User: What surface does this minibinder cover on its target, a PepSY domain-containing protein from Alteromonadaceae?

Target: MKIILRTLLLIAYIGQGAAIAHQDHNEITSETALGIANKFVQQLTFKDFGYEVGQLNESWKSLTEANFSVIEVLEKSFIVSAANSSTNTVIYFEIAKNGSVLSVNASK

Starting binder: SEVERRVEDLLDRAFNILDDARNRGELSRRDRREAERLMRRAARVTKRVRNPDKVRRYRDFIPYLYGIEAKLIAAAAAQ

The predicted pose of the binder on its target:
């Protein structure tokens, strides 16, 4: 059935349309917050931003998208966890709705 | 130090180019040249860094960036 792939793509796309309609144009999405955290983990392996966690070791470079989760959506920010299965450690990002990383902590 | 901030700026700029290209699924010739220029310069400036832990971290991040670039080049060749 040649049409099934097109139908599945439309169904997936419809699920995201409502979120777009409610978004303030200046606010990031949860998906963007995950991407920011992922990118920031990589930056933390070579530079210190002064956060509680300091610099991350080399094992953090191997994280994938599956290692990041939005665990809370607050009024002004997202809380994103980044789990390092190599060391069994988790760090937590607070990311403002404008995309700024407010903190990176070892506990919530 | 000023040298460490210089290397970190070069690495951040190269990473921004390559990460953006990865998200788009393509790496232009212009962006490739600029990313490679930044990575080469970062490697050169790293030779002036005195903190051995920082040197190791900078040198280890450069191959990671080249890895992103290589995957984009390979993906384009497969078209």

Expert: Binder helices 1 and 3 cover a mostly helical patch, where the target's aromatic Phe46 lies among polar Gln42 and Gln43 and charged Lys39, Lys47, Glu58 and Lys61. All structures and binding outcomes here are computed rather than measured.

User: Binder Asp12 in helix 1 touches target Phe46, hydrogen-bonds to Gln43 and salt-bridges Lys47. Binder Asp60 in helix 3 meets target Glu58 and Lys61. Could Asp12→Val with Asp60→Asn boost binding?

Expert: Yes, predicted binding improves greatly, making this the current lead. Val12 keeps the contact with target Phe46, and Asn60 hydrogen-bonds to target Glu58. Relieving repulsion between acids and placing a nonpolar group beside the ring may both help.

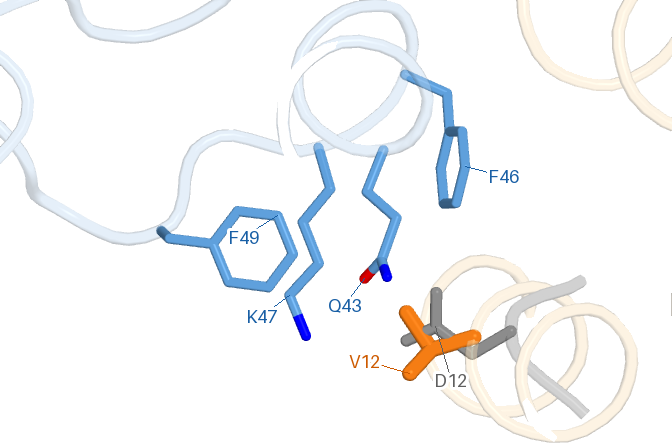
Asp12→Val near target Phe46 and Lys47, with the old side chain gray, the new one orange and target residues blue. The close-ups each come from a single predicted structure, whose polar contacts are dashed; the description keeps to bonds found in a majority of the models.

User: In helix 1, Glu8 rests against target Phe46 and Lys47, and Phe15 against target Lys39, Gln42 and Gln43. What is the expected outcome of Glu8→Phe with Phe15→Gln?

Expert: Probably much diminished binding. No reliable bound arrangement emerges, so contacts cannot explain the loss.

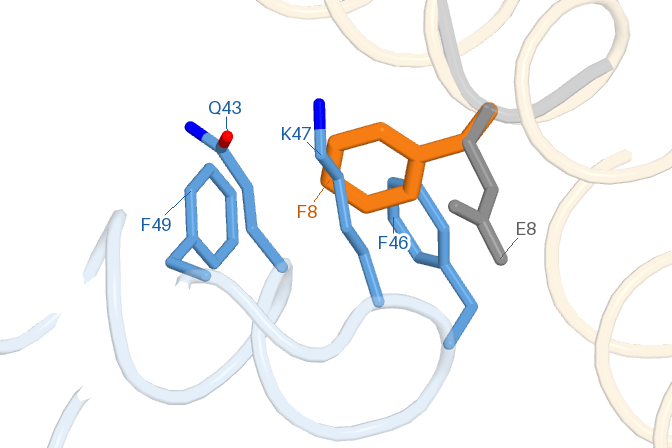
Glu8→Phe overlaid on the earlier pose, near target Phe46 and Lys47.

User: Binder Val12 touches target Phe46, while Arg59 in helix 3 has no lasting contact. What affinity change is expected for Val12→Asp with Arg59→Glu?

Expert: A large predicted decrease. Asp12 regains its bonds to target Gln43 and Lys47, but binder Lys54, Arg57 and Tyr58 each lose a contact. Stripping water from an acid beside Phe46 may be costly, though the charge reversal could also matter.

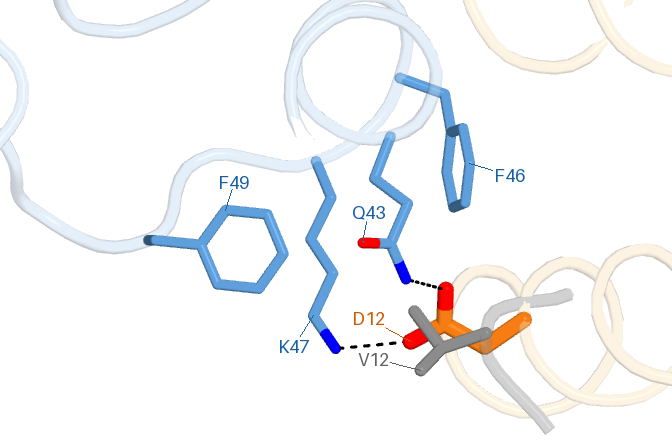
Val12→Asp near target Gln43, Phe46 and Lys47.

User: In helix 1, Asn16 hydrogen-bonds to target Lys39 and Asp19 leans on it; Leu65 in helix 3 lacks a steady partner. Could Asn16→Thr, Asp19→Phe and Leu65→Met strengthen binding?

Expert: Yes, a gain is predicted, and this becomes the current lead. Thr16 keeps the hydrogen bond, Met65 stays uninvolved, and Phe19 spreads across target Gly35, Asn38 and Lys39. That broader coverage plausibly helps, although no edit is isolated.

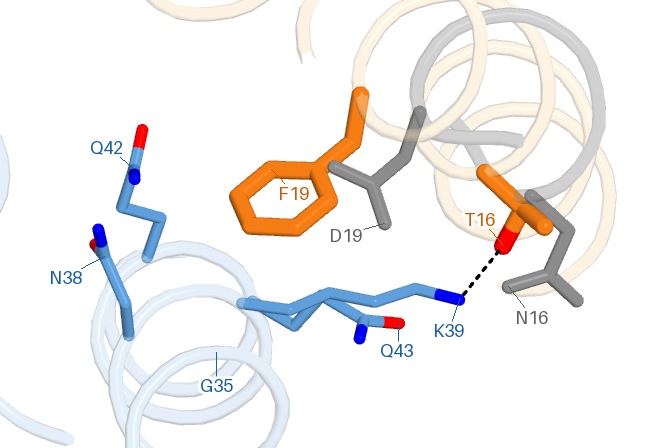
Asp19→Phe and Asn16→Thr near target Gly35, Asn38 and Lys39.

User: Leu11 in helix 1 and Phe61 in helix 3 both touch target Phe46, with Phe61 also reaching target Gln42 and Lys61. What should Leu11→Met with Phe61→Tyr do?

Expert: Predicted binding falls sharply, without a dependable docking position. Packing around target Phe46 may not tolerate a more flexible chain or an added hydroxyl.

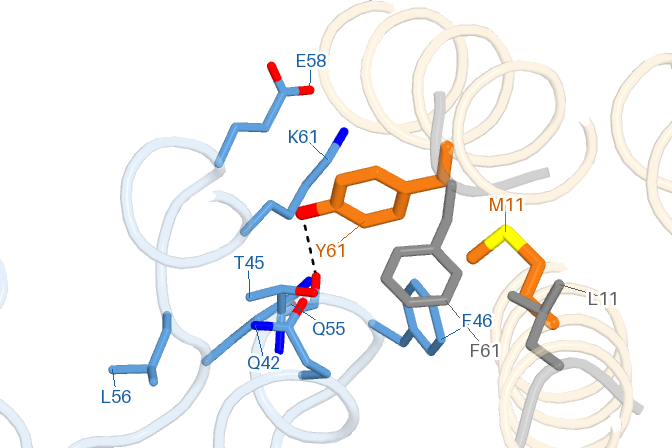
Phe61→Tyr and Leu11→Met near target Gln42, Phe46 and Lys61.

User: Binder Phe19 covers target Gly35, Asn38 and Lys39, and Lys54 in helix 3 hydrogen-bonds to target Gln55. How is affinity expected to change with Phe19→Ala and Lys54→Glu?

Expert: A large decrease is predicted. The binder sits differently, with Ala19 out of steady contact and Glu54 salt-bridging target Lys61. Losing the ring, reversing the charge or both may drive the shift.

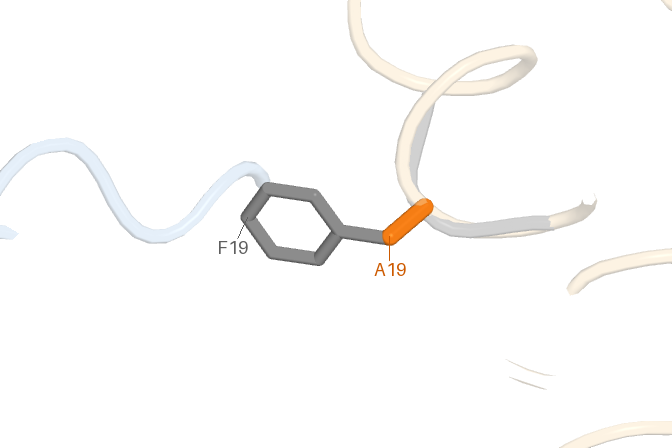
Phe19→Ala, with the old binder overlaid on the new pose.

User: Binder Leu11, Val12 and Tyr58 all touch target Phe46, and Val12 now also meets target Gln43. Could Leu11→Ile, Val12→Glu and Tyr58→Leu boost binding?

Expert: No, they are predicted to reduce it. Ile11 and Leu58 still touch Phe46, but Glu12 leaves it, contacting target Gln43 and Phe49 and salt-bridging Lys47. Binder Glu8 and Arg57 also lose Phe46, suggesting poorer coverage of that ring.

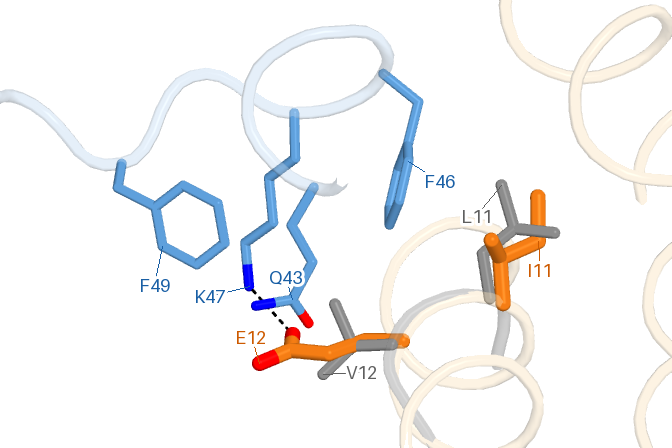
Val12→Glu and Leu11→Ile near target Phe46, Lys47 and Phe49.

User: In helix 1, Arg13 has no steady partner, while Phe15 lies against target Lys39, Gln42 and Gln43. What is the expected outcome of Arg13→Gln with Phe15→His?

Expert: Probably improved binding, so this design becomes the current lead. Gln13 remains uninvolved, while His15 keeps the packing and hydrogen-bonds to both target glutamines. A polar ring seems to suit these amides. Binder Thr16 also switches its hydrogen bond to target Gln43, and binder Asp20 salt-bridges target Lys39.

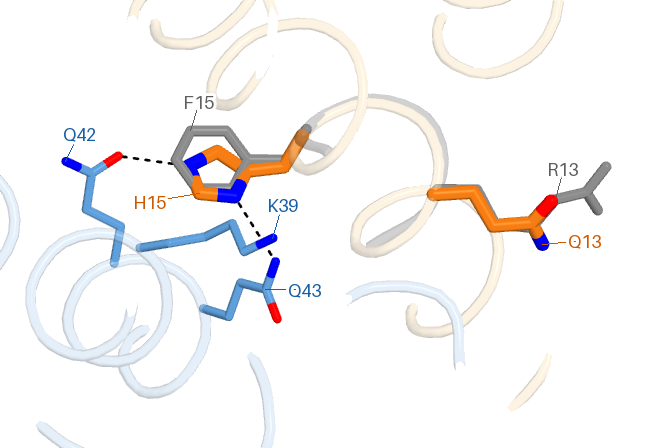
Phe15→His and Arg13→Gln, with target Lys39, Gln42 and Gln43.

User: Binder His15 bonds to those glutamines, Phe19 covers target Asn38, Lys39 and Gln42, and Tyr64 in helix 3 meets target Gln42 and Lys61. What affinity change is expected for His15→Phe, Phe19→Asp and Tyr64→His?

Expert: None to speak of is predicted, so the current lead stays. Phe15 loses the hydrogen bonds, Asp19 touches only target Lys39, and His64 keeps a hydrogen bond to target Gln42. The contacts do not explain why these losses are tolerated.

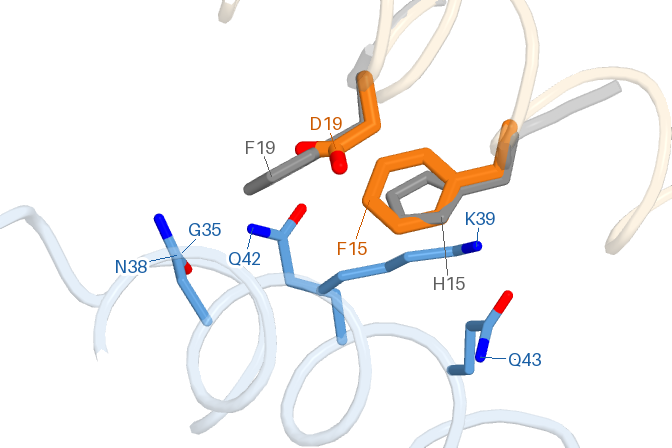
His15→Phe and Phe19→Asp near target Lys39, Gln42 and Gln43.

User: Binder Val12 and Phe61 touch target Phe46, and Asp20 in helix 1 pairs with target Lys39. Could Val12→Ala, Asp20→Gln and Phe61→Leu improve binding?

Expert: No, modelled binding is far weaker, with no trustworthy placement. Smaller side chains may leave gaps around Phe46, and glutamine cannot form the salt bridge.

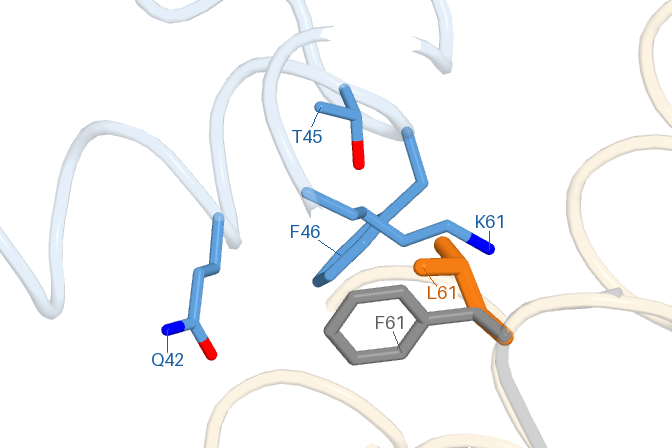
Phe61→Leu overlaid on the earlier pose, near target Gln42 and Phe46.

User: Binder Leu11 touches target Phe46, while Arg57 in helix 3 hydrogen-bonds to the target backbone at Thr45 and Leu56. What outcome is expected from Leu11→Tyr with Arg57→Val?

Expert: Probably much weaker binding, and the binder's position is uncertain. Tyrosine may crowd Phe46, and valine's side chain cannot supply those hydrogen bonds.

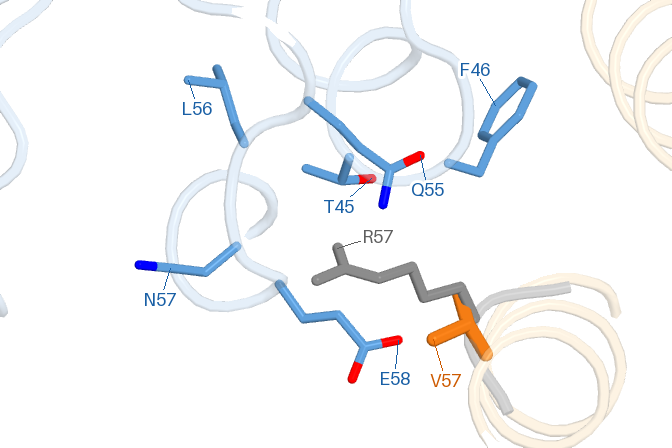
Arg57→Val overlaid on the earlier pose, near target Thr45 and Leu56.

User: Binder Val12 touches target Gln43 and Phe46, and binder His15 and Thr16 both hydrogen-bond to that glutamine. How should affinity change with Val12→Asp, His15→Phe and Thr16→Gln?

Expert: A large drop is predicted. Asp12 bonds to target Gln43 and Lys47, Phe15 packs without hydrogen bonds, and Gln16 bonds to target Lys39. Binder Asp9 and Asp20 lose their salt bridges. An acid beside Phe46 is again a suspect, though not isolated.

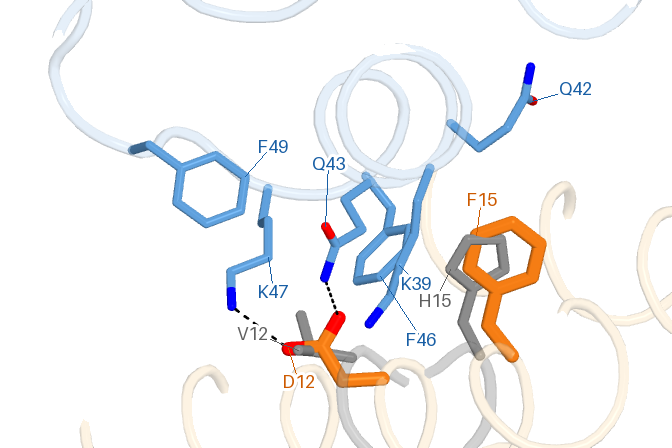
His15→Phe and Val12→Asp near target Gln43, Phe46 and Lys47.

User: Binder His15 and Tyr64 hydrogen-bond to target Gln42, and Asp20 pairs with target Lys39. Could His15→Tyr, Asp20→Trp and Tyr64→Gln boost binding?

Expert: No, predicted binding drops steeply, and no convincing complex forms. The bulkier rings may disrupt the polar network, while glutamine offers less packing surface than tyrosine.

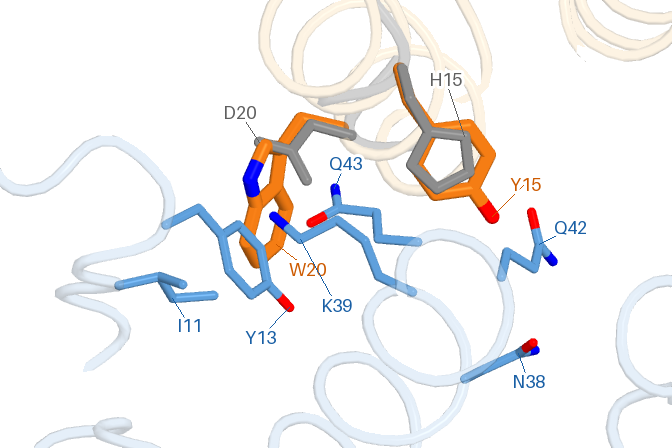
His15→Tyr and Asp20→Trp overlaid on the earlier pose, near target Lys39, Gln42 and Gln43.

User: Binder Val12 touches target Phe46, Lys54 bonds to target Gln55, and Arg57 holds the target backbone. What is expected from Val12→Ser, Lys54→Leu and Arg57→Tyr?

Expert: Probably greatly diminished binding, with the docking unresolved. Losing nonpolar contact and helix 3 hydrogen bonds could each contribute.

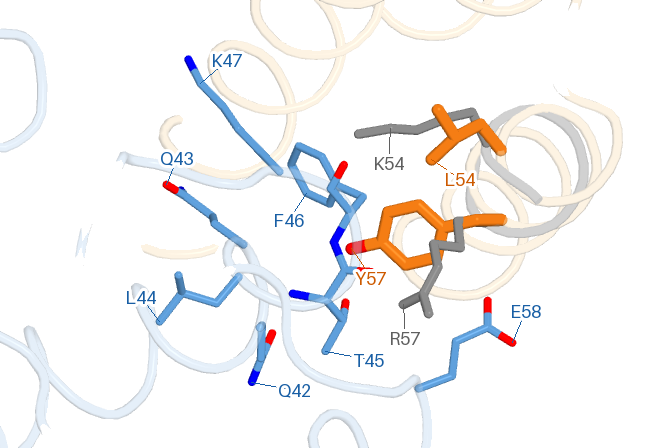
Arg57→Tyr and Lys54→Leu overlaid on the earlier pose, near target Thr45, Phe46 and Glu58.

User: Binder Glu8 lies against target Phe46 and Lys47, and Val12 against target Gln43 and Phe46. What affinity change is expected for Glu8→Asp with Val12→Lys?

Expert: A large computed decrease, without a reliable binding geometry. Aspartate may fall short of Phe46, and the new lysine may repel target Lys47.

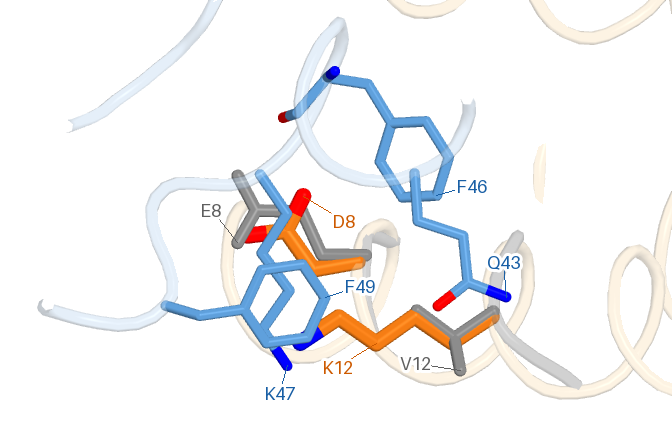
Val12→Lys and Glu8→Asp overlaid on the earlier pose, near target Phe46 and Lys47.

User: Binder Glu8 adjoins target Lys47, while binder Phe19 and Asp20 engage target Lys39. Could Glu8→Lys, Phe19→Met and Asp20→Leu strengthen binding?

Expert: No, binding is predicted to weaken greatly, and the binder cannot be placed with confidence. Removing acids near both target lysines may hurt, as may losing the ring.

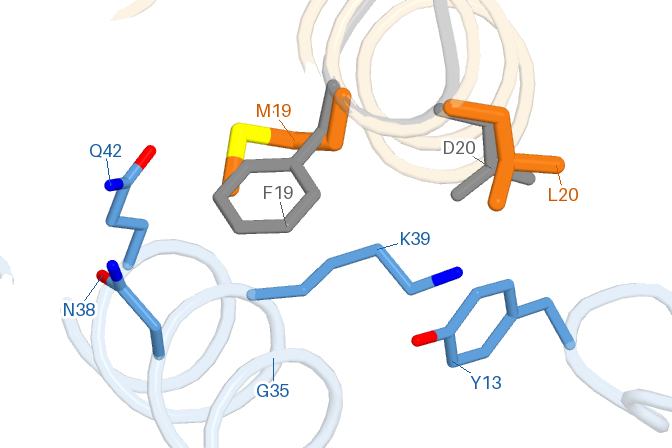
Phe19→Met and Asp20→Leu overlaid on the earlier pose, near target Asn38, Lys39 and Gln42.

User: Which design is best overall?

Expert: The current lead, predicted to bind far better than the start, with a confidently modelled interface. It carries Asp12→Val, Arg13→Gln, Phe15→His, Asn16→Thr, Asp19→Phe, Asp60→Asn and Leu65→Met.

Sequence: SEVERRVEDLLVQAHTILFDARNRGELSRRDRREAERLMRRAARVTKRVRNPDKVRRYRNFIPYMYGIEAKLIAAAAAQ

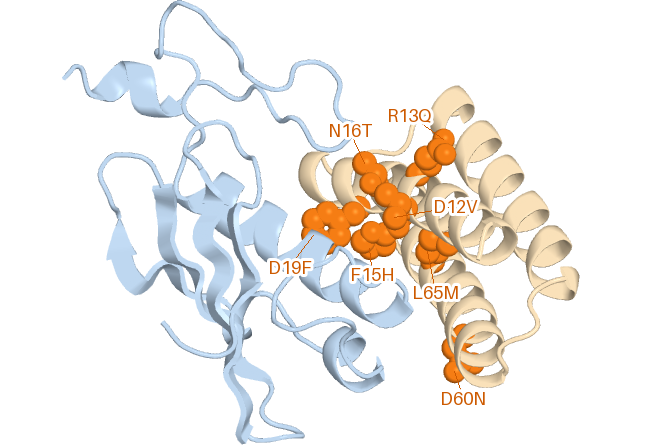
The whole complex, with the target pale blue, the binder pale orange and side chains changed from the start as orange spheres.

User: What does this target want from a binder?

Expert: The predictions favor surrounding target Phe46 with the nonpolar surfaces of binder Leu11, Val12, Tyr58 and Phe61. They favor hydrogen bonds from binder His15, Thr16 and Tyr64 to the target's Gln42 and Gln43 pair. Binder Phe19 extends the packing, although one design holds level without it.

Around the edge, they favor binder acids at 8, 9 and 20 near target lysines, Lys54 reaching target Gln55, Arg57 bonding to the target backbone, and neutral Asn60 beside target Glu58. They disfavor charge at binder position 12, even when it makes a salt bridge, and replacements for binder Leu11, Arg57 or Phe61. Because the edits come in groups, each single-position preference remains an inference.